Scientist: A leucine on a loop of our target, a Flavobacteriaceae peptidylprolyl isomerase, sits among a nanobody's aromatic side chains.

The target is: MVKNYIIVLFVLAFSSSSLSQNLEESQAKDITDQMALALSLTEIEKEKVYQIHLKRFQDVNQIRKQYLDKPKMLNAELKKVFNRLYGKLKEALGEEKMRQWAIYKQNN

The starting nanobody is: AVQLQASGGGFVQPGGSLRLSCAASGFTSNDPGIGWFRQAPGKEREFVSYISLSSGNTYYEDSVKGRFTISRDNSKNTVYLQMNSLRAEDTATYYCAAYEFINDGEEVYVYWGQGTQVTVSS

Backbone model:
Amino acid sequence: MVKNYIIVLFVLAFSSSSLSQNLEESQAKDITDQMALALSLTEIEKEKVYQIHLKRFQDVNQIRKQYLDKPKMLNAELKKVFNRLYGKLKEALGEEKMRQWAIYKQNN
Amino acid sequence: AVQLQASGGGFVQPGGSLRLSCAASGFTSNDPGIGWFRQAPGKEREFVSYISLSSGNTYYEDSVKGRFTISRDNSKNTVYLQMNSLRAEDTATYYCAAYEFINDGEEVYVYWGQGTQVTVSS
């Protein structure tokens, strides 16, 4: 399941990045489906988790474009994104599901 | 462990071309990437180009856009930097670096290979 699909249509208009929205959406869907199955998410929770991950991958893409030339800063900026990700997921799902997700990740 | 071997440096005339190779192995993440950096004597190391080994997305420093092309050979786990229209100011030691994005992209570790010398002179 490693299809990289790049929509070329907007590449000329933006110069700075490929059209990676479909990739970010696919990444967000994949992790959301995994979490939904592992945690038995409701449809409301699933939609919240999807939007949180979509924003996470969009932010990661922007940070990579901006800081690839500065690896120390790249690491620092990514850490900020993932601290926010954790906080938003905890707000959406609560402590118990976040604990279950941590256990699931350790075993898989 | 990540292993990197850069090669392909040499002596070339202005306007000439050279292809650098970075053989890379031992990645443990599902989102690795390879960057090229260069350092001239007395200067700080500067970014040249990067390719994601998962997505194939490429990035270039402005001064090399249109002259340098980064690519990969999936069958050999080798990343290439094709350098065309070389100028004296491209003279530097070139380093490849491996980026490993781990823990669902929460962290990145960067590993450096030894350098290969590129000299552009009449």
């Amino acid at each position: 399941m490693v299809k990289n699909y790049i929509i070329v249509l907007f590449v000329l208009a933006f110069s700075s990045s490929s059209l990676s929205q479909n990739l970010e959406e696919s990444q967000a869907k994949d992790i959301t489906d995994q979490m939904a199955l592992a945690l038995s998410l409701t449809e409301i929770e699933k939609e919240k988790v999807y939007q949180i991950h979509l924003k996470r991958f969009q932010d990661v893409n922007q940070i990579r474009k901006q800081y690839l030339d500065k690896p120390k800063m790249l690491n620092a900026e990514l850490k900020k994104v993932f601290n926010r990700l954790y906080g938003k997921l905890k707000e959406a799902l609560g402590e118990e599901k976040m604990r279950q997700w941590a256990i699931y990740k350790q075993n898989n | 462990a990540v292993q990197l071997q850069a090669s392909g440096g040499g002596f070339v005339q202005p306007g000439g071309s050279l292809r650098l190779s970075c053989a890379a192995s031992g990645f443990t993440s599902n989102d690795p990437g390879i960057g090229w950096f260069r350092q001239a004597p007395g200067k700080e190391r500067e970014f040249v180009s990067y390719i994601s080994l998962s997505s194939g997305n490429t990035y270039y420093e402005d001064s090399v856009k249109g002259r340098f092309t980064i690519s990969r050979d999936n069958s050999k786990n080798t990343v290439y930097l094709q350098m065309n229209s070389l100028r004296a100011e491209d003279t530097a030691t070139y380093y490849c670096a491996a980026y490993e994005f781990i823990n669902d992209g929460e962290e990145v570790y960067v590993y450096w290979g030894q350098g290969t010398q590129v000299t552009v002179s009449s």

How do they meet?

Colleague: Numbering sequentially along each chain, that leucine is target L68, and binder F47, Y50, Y59 and Y99 surround it. The binder's CDR3 loop also reaches target L74, L78 and F82 on a helix. All structures and binding changes here are computed predictions, not measurements.

Scientist: Say we put Y50T, S54Y and S55H into CDR2. Y50 touches target L68, while the serines have no lasting contact. Gain, loss, or no real change?

Colleague: A predicted loss. The mutant has no reliable pose. Threonine may be too short to cover the leucine, but any of the three mutations could contribute.

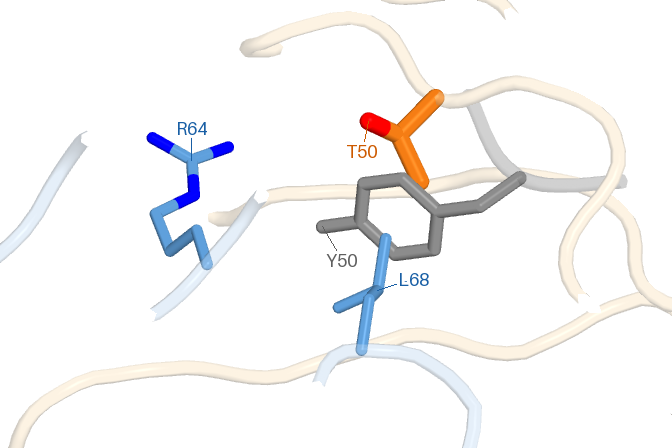
Y50T is shown near target R64 and L68, with the old side chain gray, the new one orange and target residues blue. These views use one predicted model apiece and draw its polar contacts as dashes; the text follows the consensus of the predictions, so the two can differ.

Scientist: In CDR3, D104 only grazes target R56, F82 and K105. Is the D104Y mutant worse at binding than the start?

Colleague: No, it's predicted to be better, and it becomes the best design so far. Y104 lies against target I31, R56 and F57, probably because a ring offers broad nonpolar surface that aspartate lacks.

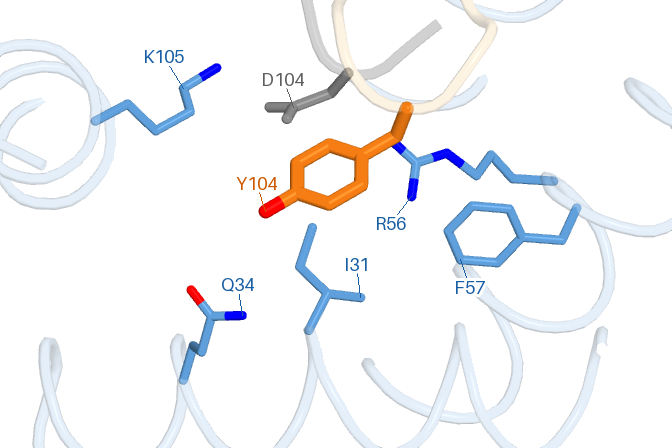
D104Y is shown with target I31, Q34, R56, F57 and K105.

Scientist: P32 in CDR1 has no consistent target contact. Is binding up, down, or flat after P32N?

Colleague: Up, in the prediction, so P32N is kept alongside D104Y. N32 makes no consistent contact either, so contacts don't explain the gain. Removing proline might relax the loop's backbone.

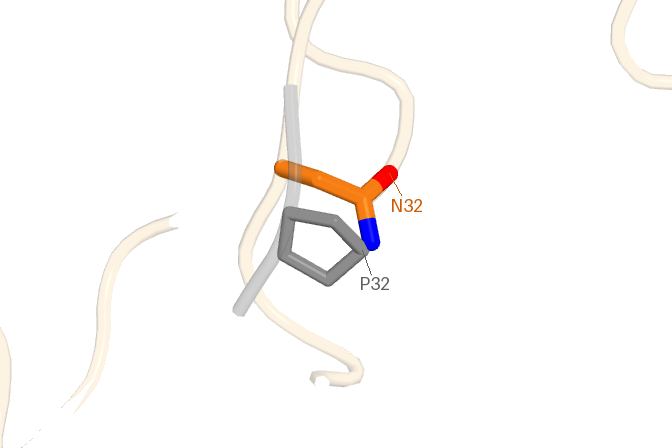
P32N is shown with no target residue close enough to draw.

Scientist: If you try Y50R alone, replacing the binder's ring beside target L68, what do you anticipate?

Colleague: A steep decline in predicted binding, with no trustworthy pose. A flexible, charged arginine is probably a poor partner for leucine.

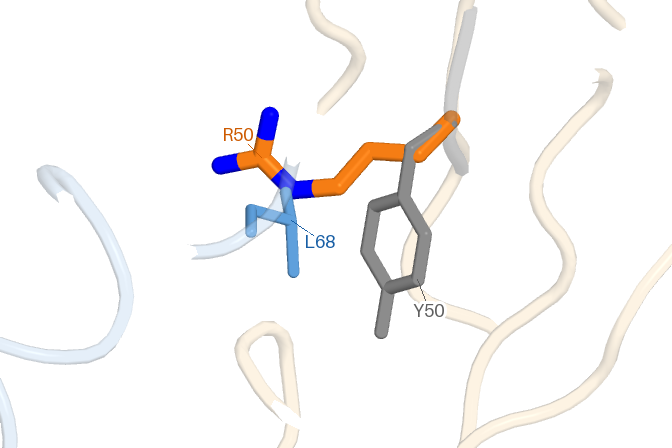
Y50R is laid onto the earlier design's pose beside target L68.

Scientist: Binder Y104 rests on target I31, R56 and F57. Should the reversal, Y104D, count as a gain-of-binding mutation?

Colleague: No, it loses predicted binding, so Y104 stays. Aspartate only brushes those residues, although binder V108 gains a backbone hydrogen bond to target N75. That suggests the ring's packing matters in this design.

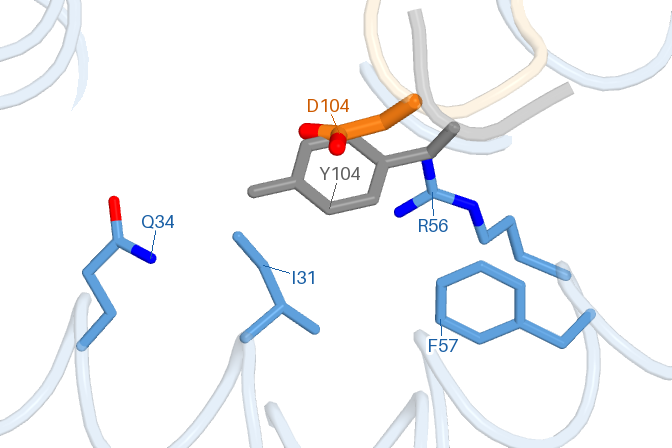
Y104D is shown with target I31, Q34, R56 and F57.

Scientist: Y99 in CDR3 hydrogen-bonds to the backbone of target L68 and presses against L68, P71 and L74. Any binding benefit from Y99S?

Colleague: None. It's predicted to be a severe liability, and the mutant can't be placed reliably. Serine keeps a hydroxyl, but presumably can neither reach that backbone nor fill the ring's space.

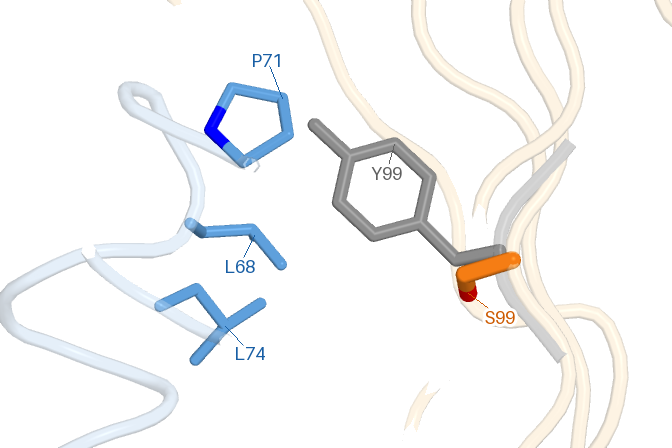
Y99S is laid onto the earlier pose with target L68, P71 and L74.

Scientist: Say we combine Y50R, Y104D and E107Y in the binder. Y50 meets target L68, Y104 meets target I31, R56 and F57, and E107 in CDR3 skims target N75. Gain, loss, or no real change?

Colleague: A large predicted loss, without a dependable pose. Y50R and Y104D each hurt alone, so this says little about E107Y.

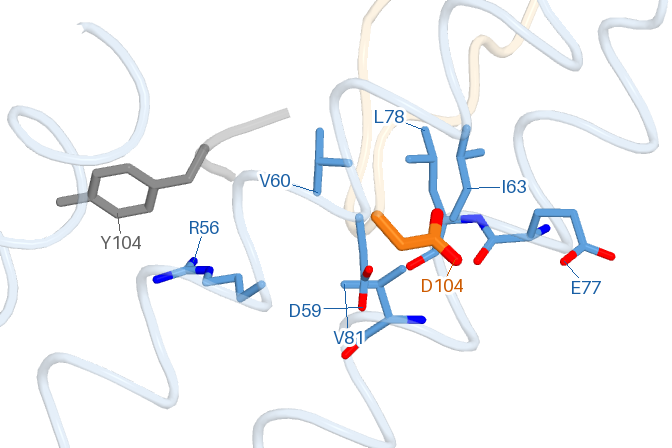
Y104D is laid onto the earlier pose with target R56, D59, V60, I63, E77, L78 and V81.

Scientist: D31 in CDR1 forms a salt bridge with target R64, Y59 in CDR2 touches target L68, and binder E107 grazes target N75. Is a D31E, Y59F, E107P mutant worse than the best design so far?

Colleague: Yes, far worse by prediction, and no clear pose emerges. Proline could distort CDR3, the longer glutamate could misalign the salt bridge, or the lost hydroxyl could matter. These effects can't be separated here.

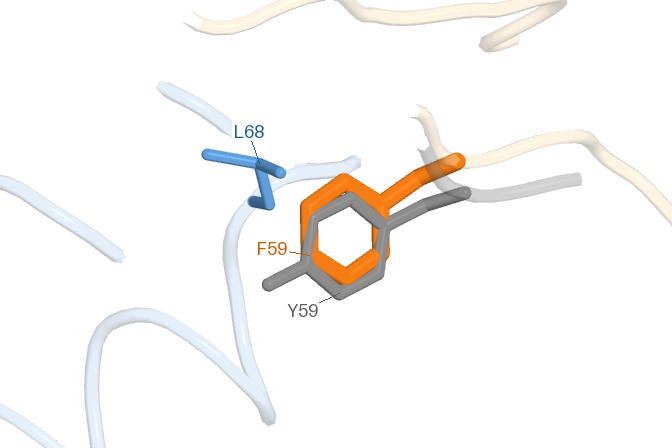
Y59F is shown beside target L68.

Scientist: Back to binder Y104, against target I31, R56 and F57. Up, down, or flat after Y104F?

Colleague: Predicted binding is flat, so tyrosine is retained. Phenylalanine touches the same residues, which suggests that the ring does the work and the hydroxyl adds little.

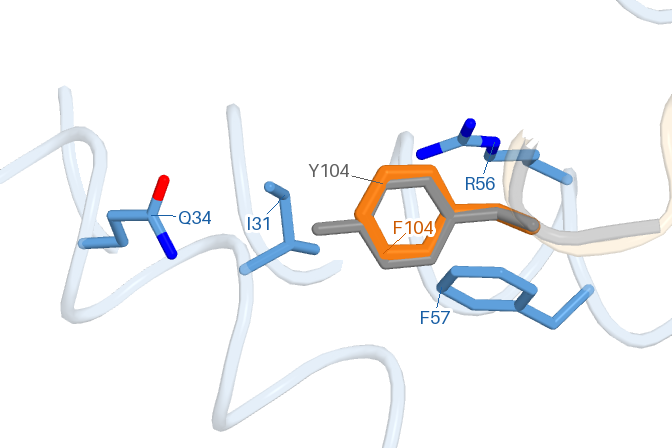
Y104F is shown with target I31, Q34, R56 and F57.

Scientist: What do you anticipate from Y99N, given that binder tyrosine's hydrogen bond to target L68 and its packing against L68, P71 and L74?

Colleague: A sharp decline in computed binding, with the pose unresolved. Asparagine can form hydrogen bonds, as serine can, but polarity apparently can't replace tyrosine's reach and flat surface.

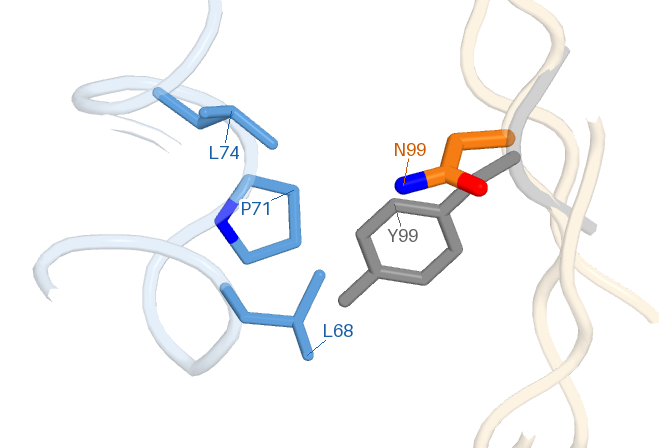
Y99N is laid onto the earlier pose with target L68, P71 and L74.

Scientist: Should Y50Q, at the CDR2 contact with target L68, count as a gain-of-binding mutation?

Colleague: No, modelled binding falls a long way, and no convincing pose remains. Glutamine is neutral, so arginine's charge is unlikely to be the whole problem at this position. Losing the aromatic face is the likelier common cause.

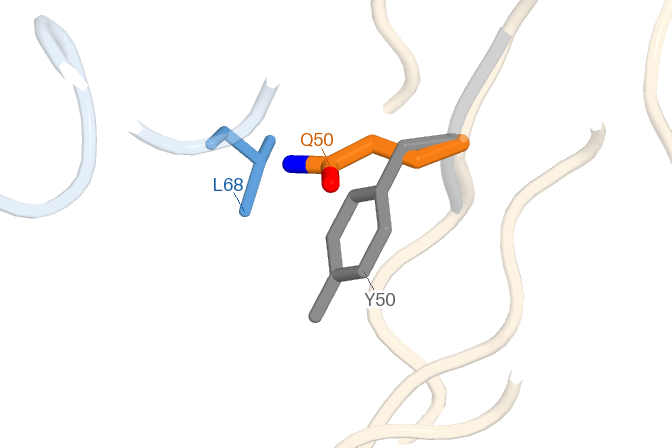
Y50Q is laid onto the earlier pose beside target L68.

Scientist: G105 in CDR3 lightly touches target V60, R64 and L78. Any benefit from G105Y?

Colleague: None, it's a predicted liability. The tyrosine finds no stable partner on the target. The loop may need glycine's small size or backbone freedom here.

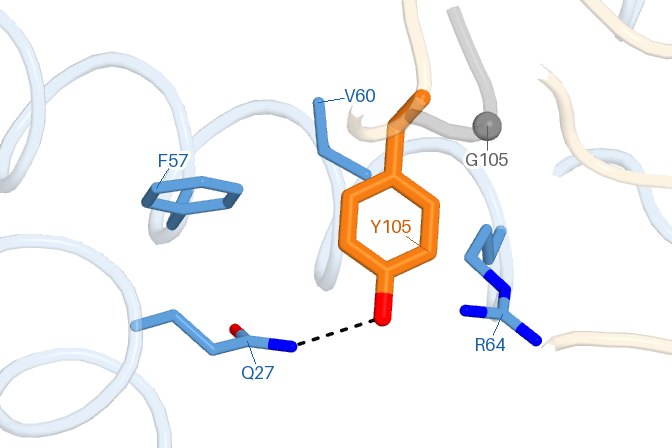
G105Y is shown with target Q27, F57, V60 and R64.

Scientist: F101 in CDR3 nestles against target R64, L74 and L78. Say we introduce F101M. Gain, loss, or no real change?

Colleague: A large predicted loss. Methionine keeps only target R64. Binder E106 also loses a salt bridge to target R56, binder V108 trades packing against target N75 for a backbone hydrogen bond, and binder Y59 picks up target K65. A flexible chain, though hydrophobic, seems unable to cover the leucines as the ring does.

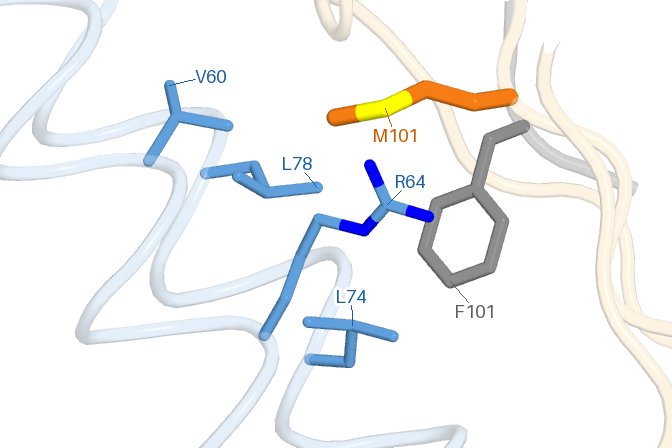
F101M is shown with target V60, R64, L74 and L78.

Scientist: Take D31G, Y99R and Y104Q together. Binder D31 pairs with target R64, Y99 holds target L68, P71 and L74, and Y104 meets target I31, R56 and F57. Is this mutant worse than the best design so far?

Colleague: Yes, it's expected to be much worse, and its placement is uncertain. Removing an acid and both rings probably weakens several anchors, though no single mutation can take the blame.

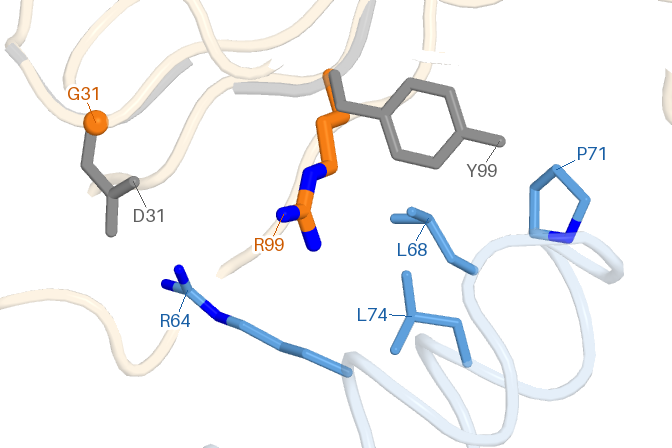
Y99R and D31G are laid onto the earlier pose with target R64, L68, P71 and L74.

Scientist: N57 in CDR2 has no regular contact, and binder Y104 sits on target I31, R56 and F57. E106 in CDR3 forms a salt bridge with target R56 and touches F82. Up, down, or flat after N57I, Y104D and E106F?

Colleague: Up, as modelled, making this the best design so far. Binder I57 reaches target L23, D104 makes a backbone hydrogen bond with target R56, and F106 settles against target R56, V81, F82 and L85. The pose shifts, and binder F37 and Y99 leave target P71. Binder Y59 gains target K65, while V108 swaps packing against target N75 for a backbone hydrogen bond.

Since Y104D hurts alone, the new hydrophobic contacts plausibly outweigh its cost, or the shifted pose suits aspartate better. Neither N57I nor E106F can be credited individually.

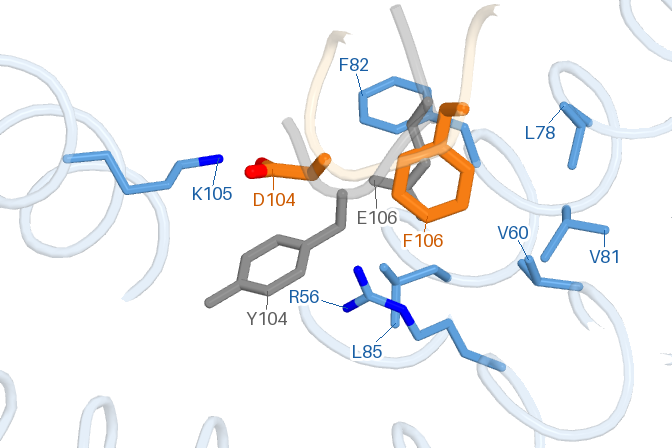
E106F and Y104D are shown with target R56, V60, L78, V81, F82, L85 and K105.

Scientist: Y109 in CDR3 has no persistent target contact. Any benefit from Y109K?

Colleague: No predicted benefit and no harm, so it isn't kept. The pose shifts, but lysine finds no lasting partner either, suggesting this side chain contributes little to the interface.

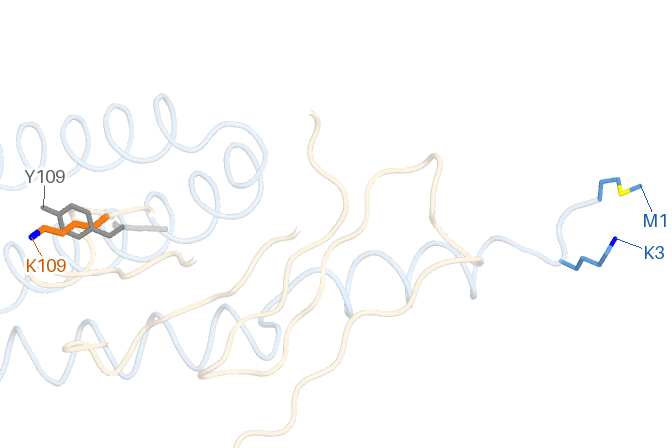
Y109K is shown with target M1 and K3.

Scientist: Which design comes out best overall?

Colleague: The one carrying P32N, N57I and E106F, with position 104 back at its starting aspartate. It is predicted to bind far better than the start, with moderate confidence in its interface.

Its sequence is: AVQLQASGGGFVQPGGSLRLSCAASGFTSNDNGIGWFRQAPGKEREFVSYISLSSGITYYEDSVKGRFTISRDNSKNTVYLQMNSLRAEDTATYYCAAYEFINDGFEVYVYWGQGTQVTVSS

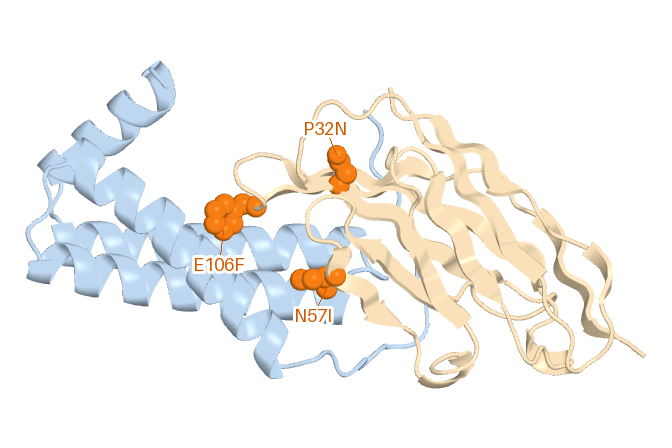
The whole final complex is shown with the target pale blue, the binder pale orange and side chains that differ from the start as orange spheres.

Scientist: So what does this target want from a binder?

Colleague: The predictions favor aromatic rings against its leucines: binder Y50 and Y99 at target L68, with Y99 also hydrogen-bonding to the backbone, and binder F101 across target L74 and L78. Around those, the favored design keeps acidic D31 opposite target R64, Y59 beside target L68 and V108 against target L74, though none is tested alone.

They also favor a CDR3 ring near target R56. That can be tyrosine or phenylalanine at binder position 104 or, in the best combination, F106 reaching target V81, F82 and L85, accompanied by binder I57 on target L23. Asparagine is preferred to proline at binder position 32, despite making no steady contact.

They disfavor the small, polar or charged replacements tried at binder positions 50 and 99, methionine at 101, and a bulky ring in place of G105.